Design review: a minibinder against Parvimonas Soj

The starting design was a helical minibinder of 66 residues, modelled against one face of the putative sporulation initiation inhibitor protein Soj from Parvimonas. All structures and outcomes described here came from computation, and none was measured in an experiment.

Target sequence: MKIVTVGNQKGGVGKTTSTMNLGVALKELGKRVLLIDFDPQNSLSIYLNHDGDDRNTIDDLISKFLFKQTINLTDYIKISENDEIEYIPSSPYLSVVEKQMETRLAREMILNEILADDFFKQYDYILIDTSPSISTLMTNALATSTDIIIPVQSQYFTIESLRLVYNTIEQIKVHLNANLRVLGILPTMIENTVMSRMVLEHLKLEYKKDLFNTTISKSTVASESTAIKTSLVKLNSKLGEQYLELAKEVINKE

Starting binder: MDLEDLSIEELKELLVELIKEYFKRTGDDDDDDETPEDLLKQVHEFFGGDKEAIKFFIRFLERQLQ

The predicted pose of the binder on its target:
């Protein structure tokens, strides 16, 4: 089983789109996949068309865990209508629950303790979409993960954002999770321009084996996919094909 | 020359020259007919007025070209 955090400390890098579409791509390749929305912005839950009246969210699950209430994990597993993928949704209340987590001993290990239940061993992949800032949420996601995927834009500030993420990863590896690996850096929103090639060339030279061969193009189809709440993989789109190639690359790195 | 002494326009032109030389030397020249003017427009749109970012990539390419 692989627990993969999809994250960067900078927003707007295609984190939620990549979590959704890599998850659906892995499922299309025959893998058992669970998506976890672990962001108070709940963008993944919105993309999955989660019913906002259904309060069985990751924030509710954590709250019950913290207060030692009875938990039936099957209540939290939803299936998206359009993509038939299993997920645990979030809500904005996750910000409040994050503050509750901060008062507990070993607050960095709460999600790890929850995911240690044998119930989760039925999945080949668990993909976690987390907040872009250094937080108790991001620390929890990384502490339980086997791997991190780092989506980046082809922009000049990408270099500094990567340095920050790698510093965080090193601190997690030293203090909380020695087995955490960088599965790959994923270039997103790539354009067919000389400047995009220059940024990619810089990434190749500085990050060699951590850079995925697959890149994700810039396309308005991504915002259309979000608006209709259907994955790029289920749409007949070039971006969907790119996420299928990414999924093959992820499987080959096992 | 010290990059601190160059105007933003001079920095962008220098970066254009280094980009073309880098891709020529590495054999990754795809023979796209990018004129210097077209590449300069791309540099302008990509960096805007951020002199520090432009200088960073100039120093990066200078290290690769030795």

The binder sat across two stretches of the target, Ser154 to Ile159 and Val194 to Leu205. Its Phe23, Glu34, Leu39 and Gln42 surrounded target Val194, while its Phe46 and Phe47 lay against target Tyr156 and Met195. From the binder's fourth helix, Phe56, Phe57 and Phe60 together covered target Ile159, Met198, His202 and Leu205. Binder Tyr22 and Asp50 hydrogen-bonded to target Glu201 and Tyr156, respectively. Each mutant was made from, and compared with, the baseline, meaning the best design up to that point.

1. F47M caused a large loss in predicted binding. In the binder's third helix, Phe47 had rested against target Tyr156 and Met195, but the methionine mutant could not be placed reliably on the target. A flexible chain may have been a poor substitute for a broad, rigid ring. The starting design remained the baseline.

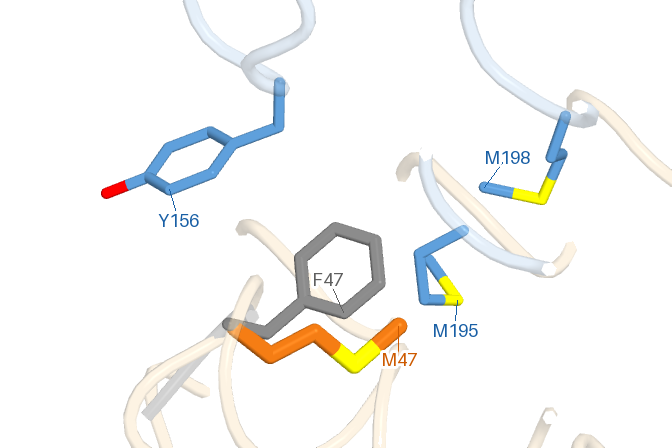
F47M overlaid on the earlier design's pose, with the old side chain in gray, the new one in orange and target Tyr156, Met195 and Met198 in blue. The close-ups each come from a single predicted structure, whose polar contacts are dashed; the text counts only contacts that most of the models share.

2. D31I improved predicted binding. Asp31, in the binder's second helix, had made no lasting contact with the target, whereas isoleucine reached target Val194. Replacing a charge with a branched hydrocarbon probably helped bury that valine. The interface also shifted: binder Phe46 and Phe47 left target Tyr156, binder Phe23 and Phe57 reached target Met198 and His202, respectively, and binder Arg63 formed a salt bridge with target Glu206. This mutant became the baseline.

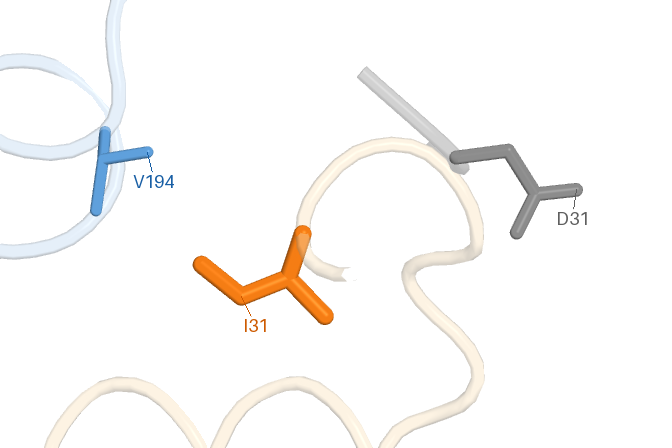
D31I beside target Val194, with the old binder overlaid on the new pose.

3. I31V left predicted binding essentially unchanged. Valine touched target Val194 just as isoleucine had, suggesting that the smaller branched side chain supplied enough nonpolar surface. The baseline kept Ile31.

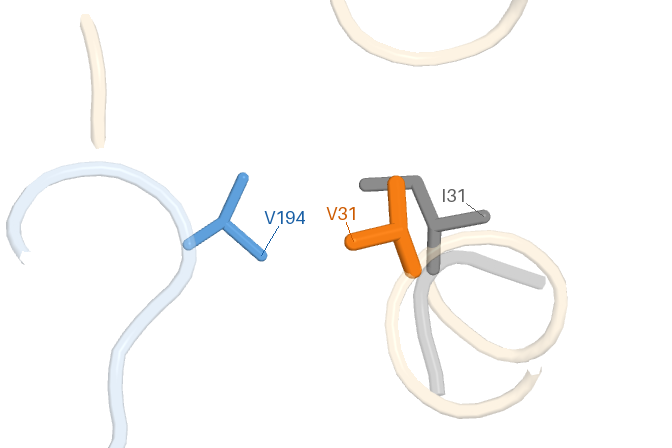
I31V next to target Val194.

4. With F60A, predicted binding was reduced. Phe60, in the fourth helix, had covered target His202 and Leu205, while alanine only grazed His202. Binder Phe56 also lost target Ile159. Renewed contacts with target Tyr156 evidently did not make up for the missing ring, and the mutation was dropped.

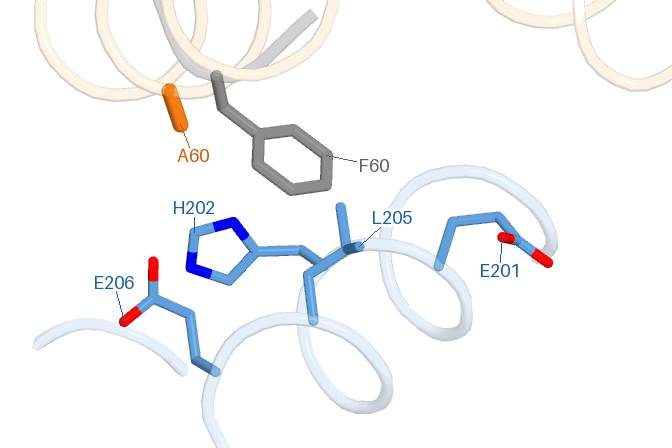
F60A facing target Glu201, His202, Leu205 and Glu206.

5. E34V made no appreciable difference to predicted binding. Glutamate and valine at this binder loop position both touched target Val194, so the contact apparently needed no charge and gained little from a fully nonpolar side chain. The salt bridge from binder Arg63 to target Glu206 disappeared without a net penalty. Glu34 stayed.

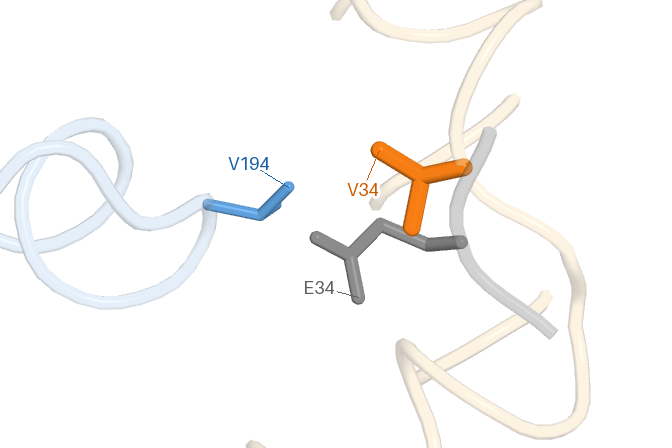
E34V alongside target Val194.

6. F23Q produced a predicted loss. From the first helix, Phe23 had spanned target Val194, Arg197, Met198 and Glu201, and with glutamine the model found no dependable binding arrangement. A polar amide was probably ill suited to covering the valine, the methionine and the hydrocarbon portions of the charged residues. Phe23 was retained.

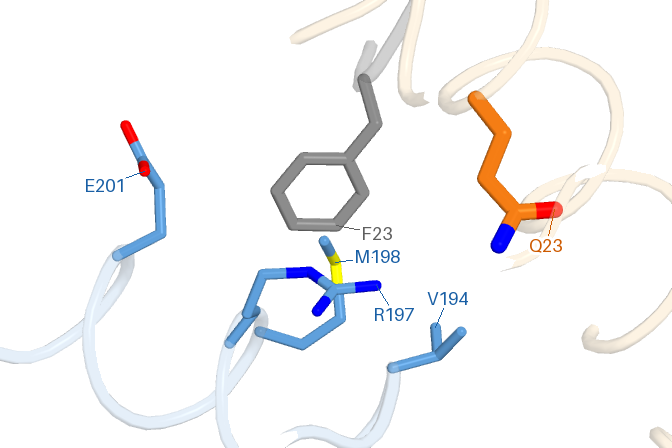
F23Q among target Val194, Arg197, Met198 and Glu201.

7. Predicted binding held steady with D28N. Asp28, in a binder loop, had formed a salt bridge with target Arg197, which the neutral asparagine only brushed. Binder Asp30 took over the salt bridge, which may explain why removing the charge cost so little. The baseline did not change.

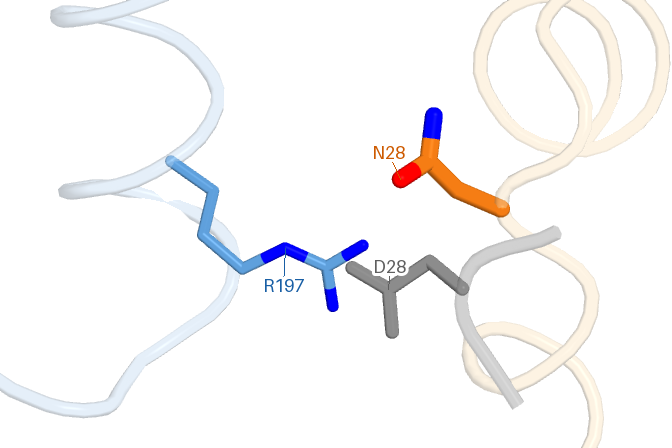
D28N near target Arg197.

8. F46L reduced predicted binding. In the third helix, Phe46 had touched target Gln155, Met195 and Val199. Leucine kept the glutamine and methionine but no longer reached Val199. Although binder Ile19 and Gln42 gained contacts with target Met195, the smaller side chain seemed to underfill the site, and it was not kept.

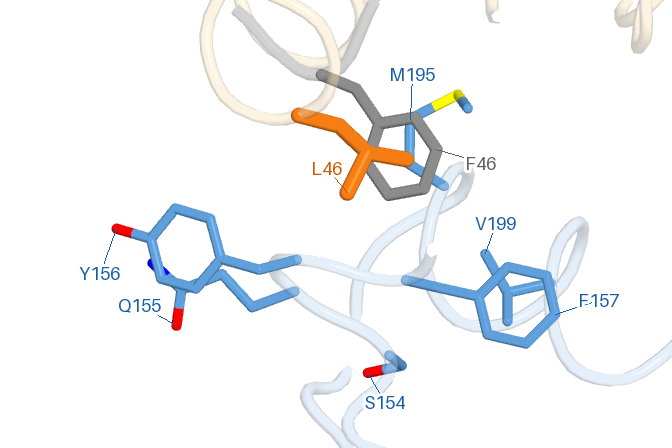
F46L with target Ser154 to Phe157, Met195 and Val199.

9. D28L was neutral for predicted binding. Leucine gave up the loop position's salt bridge to target Arg197 and leaned against target Glu201 instead. This time binder Asp29 paired with the arginine, again suggesting that the acidic loop had charges to spare. Asp28 remained in the baseline.

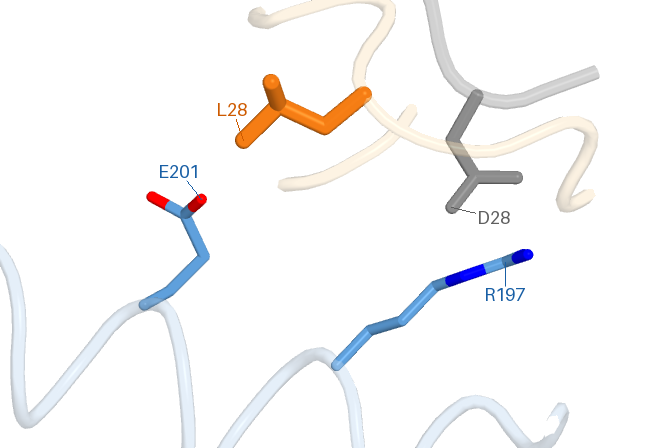
D28L with target Arg197 and Glu201.

10. For F60Y, the result was a predicted loss. Tyrosine kept the phenylalanine's contact with target His202 but not with target Leu205, and binder Gln64 lost that leucine too. The added hydroxyl may have moved the ring away from this nonpolar patch. As with alanine, the loss coincided with poorer coverage of Leu205, and Phe60 stayed.

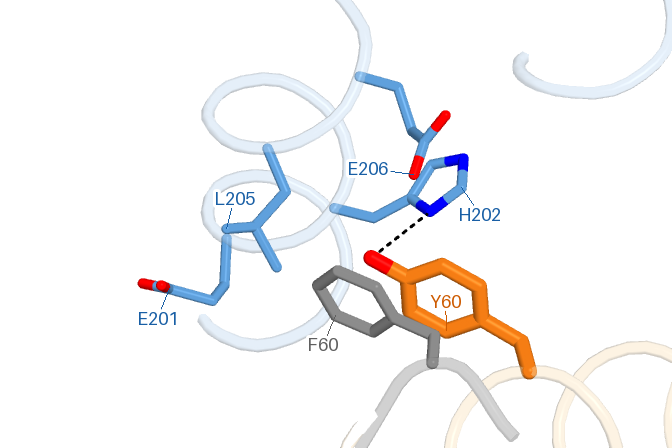
F60Y opposite target Glu201, His202, Leu205 and Glu206.

11. Q42E gave a predicted gain. In the baseline, Gln42 of the third helix had only skimmed target Thr193, Val194 and Met195. Glutamate settled against Thr193 and Val194 and hydrogen-bonded to the backbone of Val194 and Met195. These residues begin a target helix, where exposed backbone NH groups suit a negative charge, so the carboxylate probably acted as a helix cap. Binder Arg63 lost its salt bridge to target Glu206, apparently at little cost. D31I/Q42E became the baseline.

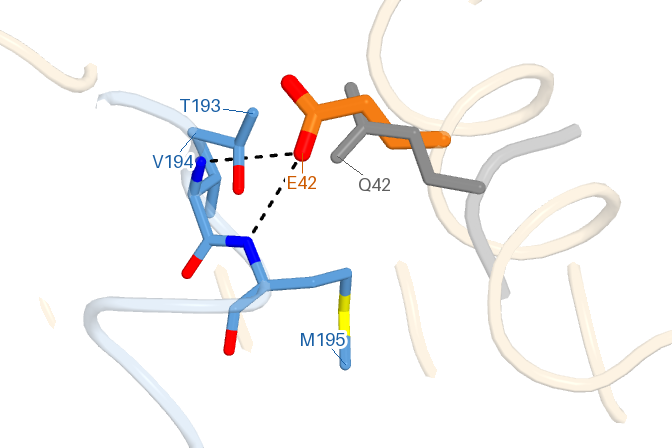
Q42E at target Thr193, Val194 and Met195.

12. L39F sharply reduced predicted binding. Leu39, in the third helix, had sat against target Val194, and the phenylalanine mutant had no trustworthy placement. The ring may have crowded the binder residues around that valine or disturbed the binder's own core, though the contacts could not settle which. Leu39 was kept.

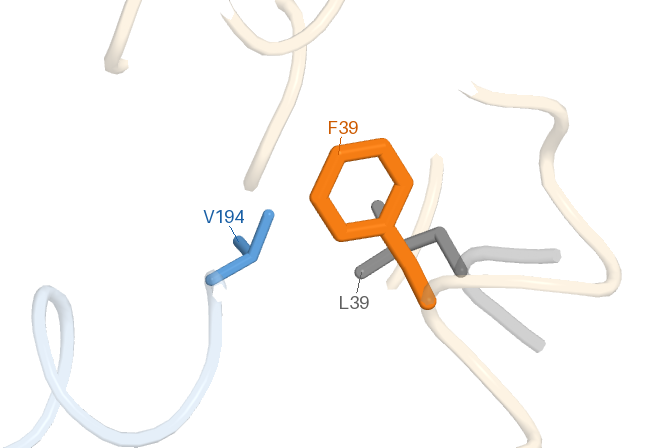
L39F near target Val194, overlaid on the earlier design's pose.

13. F46W led to a large predicted loss. Tryptophan touched the same target residues as phenylalanine, namely Ser154, Gln155, Met195 and Val199, and binder Phe57 gained target Tyr156. The contacts therefore did not explain the result. Taken with F46L, it suggested a site closely matched to phenylalanine in size and shape, and the mutation was discarded.

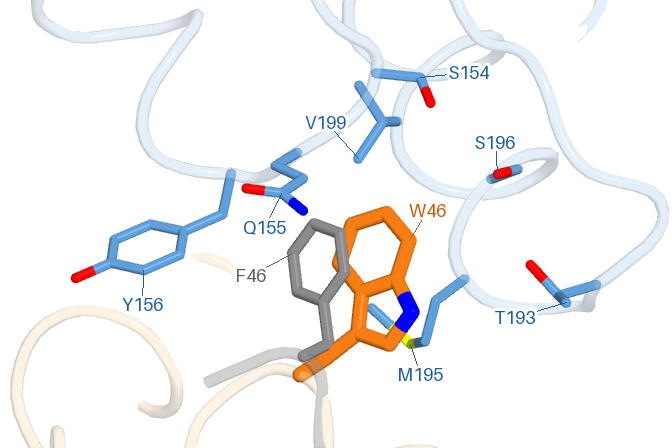
F46W amid target Ser154, Gln155, Tyr156, Thr193, Met195, Ser196 and Val199.

14. I31V, now made alongside Glu42, left predicted binding about where it was. Valine again preserved the contact with target Val194, although binder Phe23 and Glu34 lost theirs. Either branched residue appeared adequate, and Ile31 was carried forward.

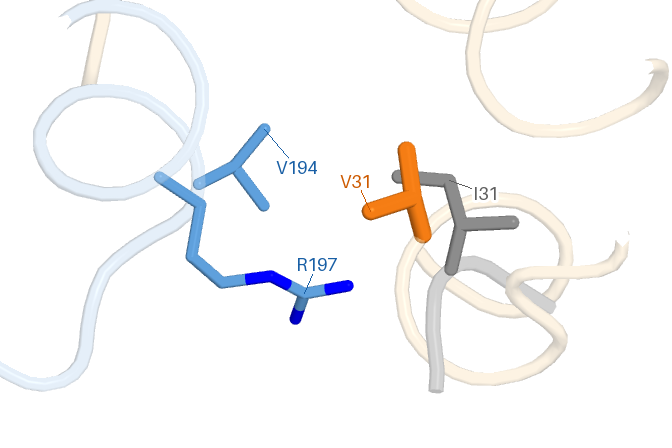
I31V with target Val194 and Arg197.

15. Predicted binding fell steeply with E42Y. Glu42 had engaged target Thr193 and the backbone of Val194 and Met195, whereas the tyrosine mutant could not be positioned with any certainty. A bulky, neutral ring presumably could not reproduce the cap, and since glutamine had been tolerated here, size probably mattered as well as charge. Glu42 stayed.

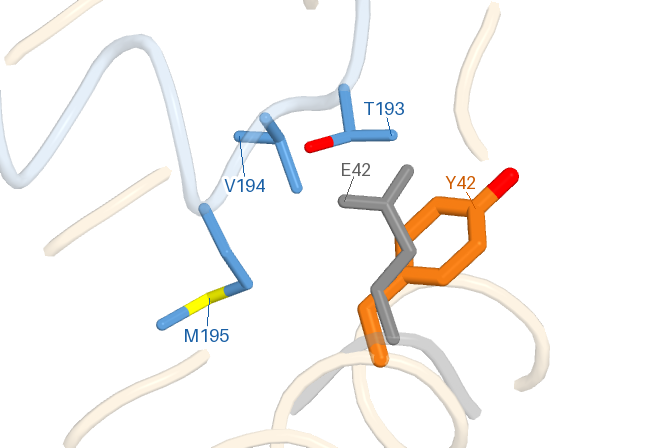
E42Y by target Thr193, Val194 and Met195.

16. With A53N, predicted binding was improved. Ala53, in the fourth helix, had made no persistent target contact in the baseline. Asparagine hydrogen-bonded to the backbone of target Phe157 and Ile159 and lay against target Thr158. Its short amide can both donate and accept hydrogen bonds, which probably suited this exposed main chain. Binder Phe46 and Phe57 also gained target Phe157, and binder Phe60 reached target Glu206. The mutation joined the baseline.

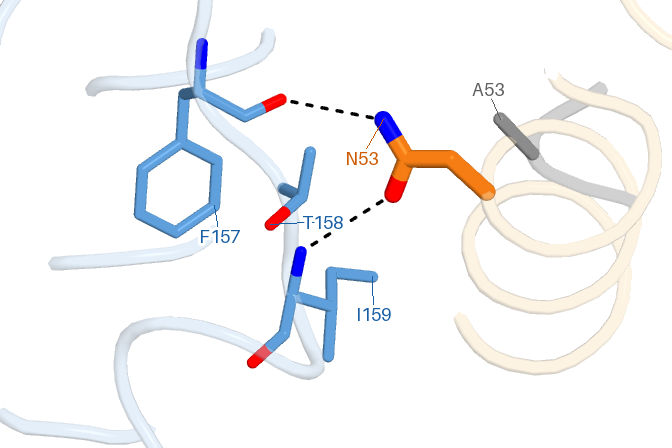
A53N against target Phe157, Thr158 and Ile159.

The best design overall was D31I/Q42E/A53N, which showed a large predicted gain over the start and a confidently modelled interface.

Final binder: MDLEDLSIEELKELLVELIKEYFKRTGDDDIDDETPEDLLKEVHEFFGGDKENIKFFIRFLERQLQ

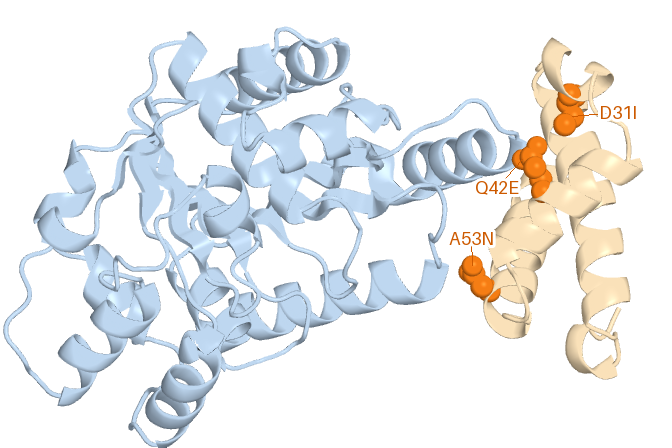
The final complex, with the target in pale blue, the binder in pale orange and the side chains that differ from the start as orange spheres.

Against this target, the predictions favored a nonpolar, largely aromatic interface flanked by hydrogen bonds to the target's backbone. Phenylalanine was preferred at binder position 23 over target Val194 and Met198, at 46 against Met195 and Val199, at 47 on Met195, and at 60 over His202 and Leu205. Binder Phe56 and Phe57 covered target Ile159 but were never varied. Target Val194 was best served by leucine at binder position 39 and isoleucine or valine at 31. The favored polar residues were glutamate at 42, for the backbone of target Val194 and Met195, and asparagine at 53, for that of Phe157 and Ile159. Binder positions 28 and 34 tolerated the changes tried, and no single salt bridge appeared essential. The predictions argued against replacing the tested phenylalanines with smaller, more flexible or more polar residues, and against adding bulk through phenylalanine at 39, tyrosine at 42 or tryptophan at 46.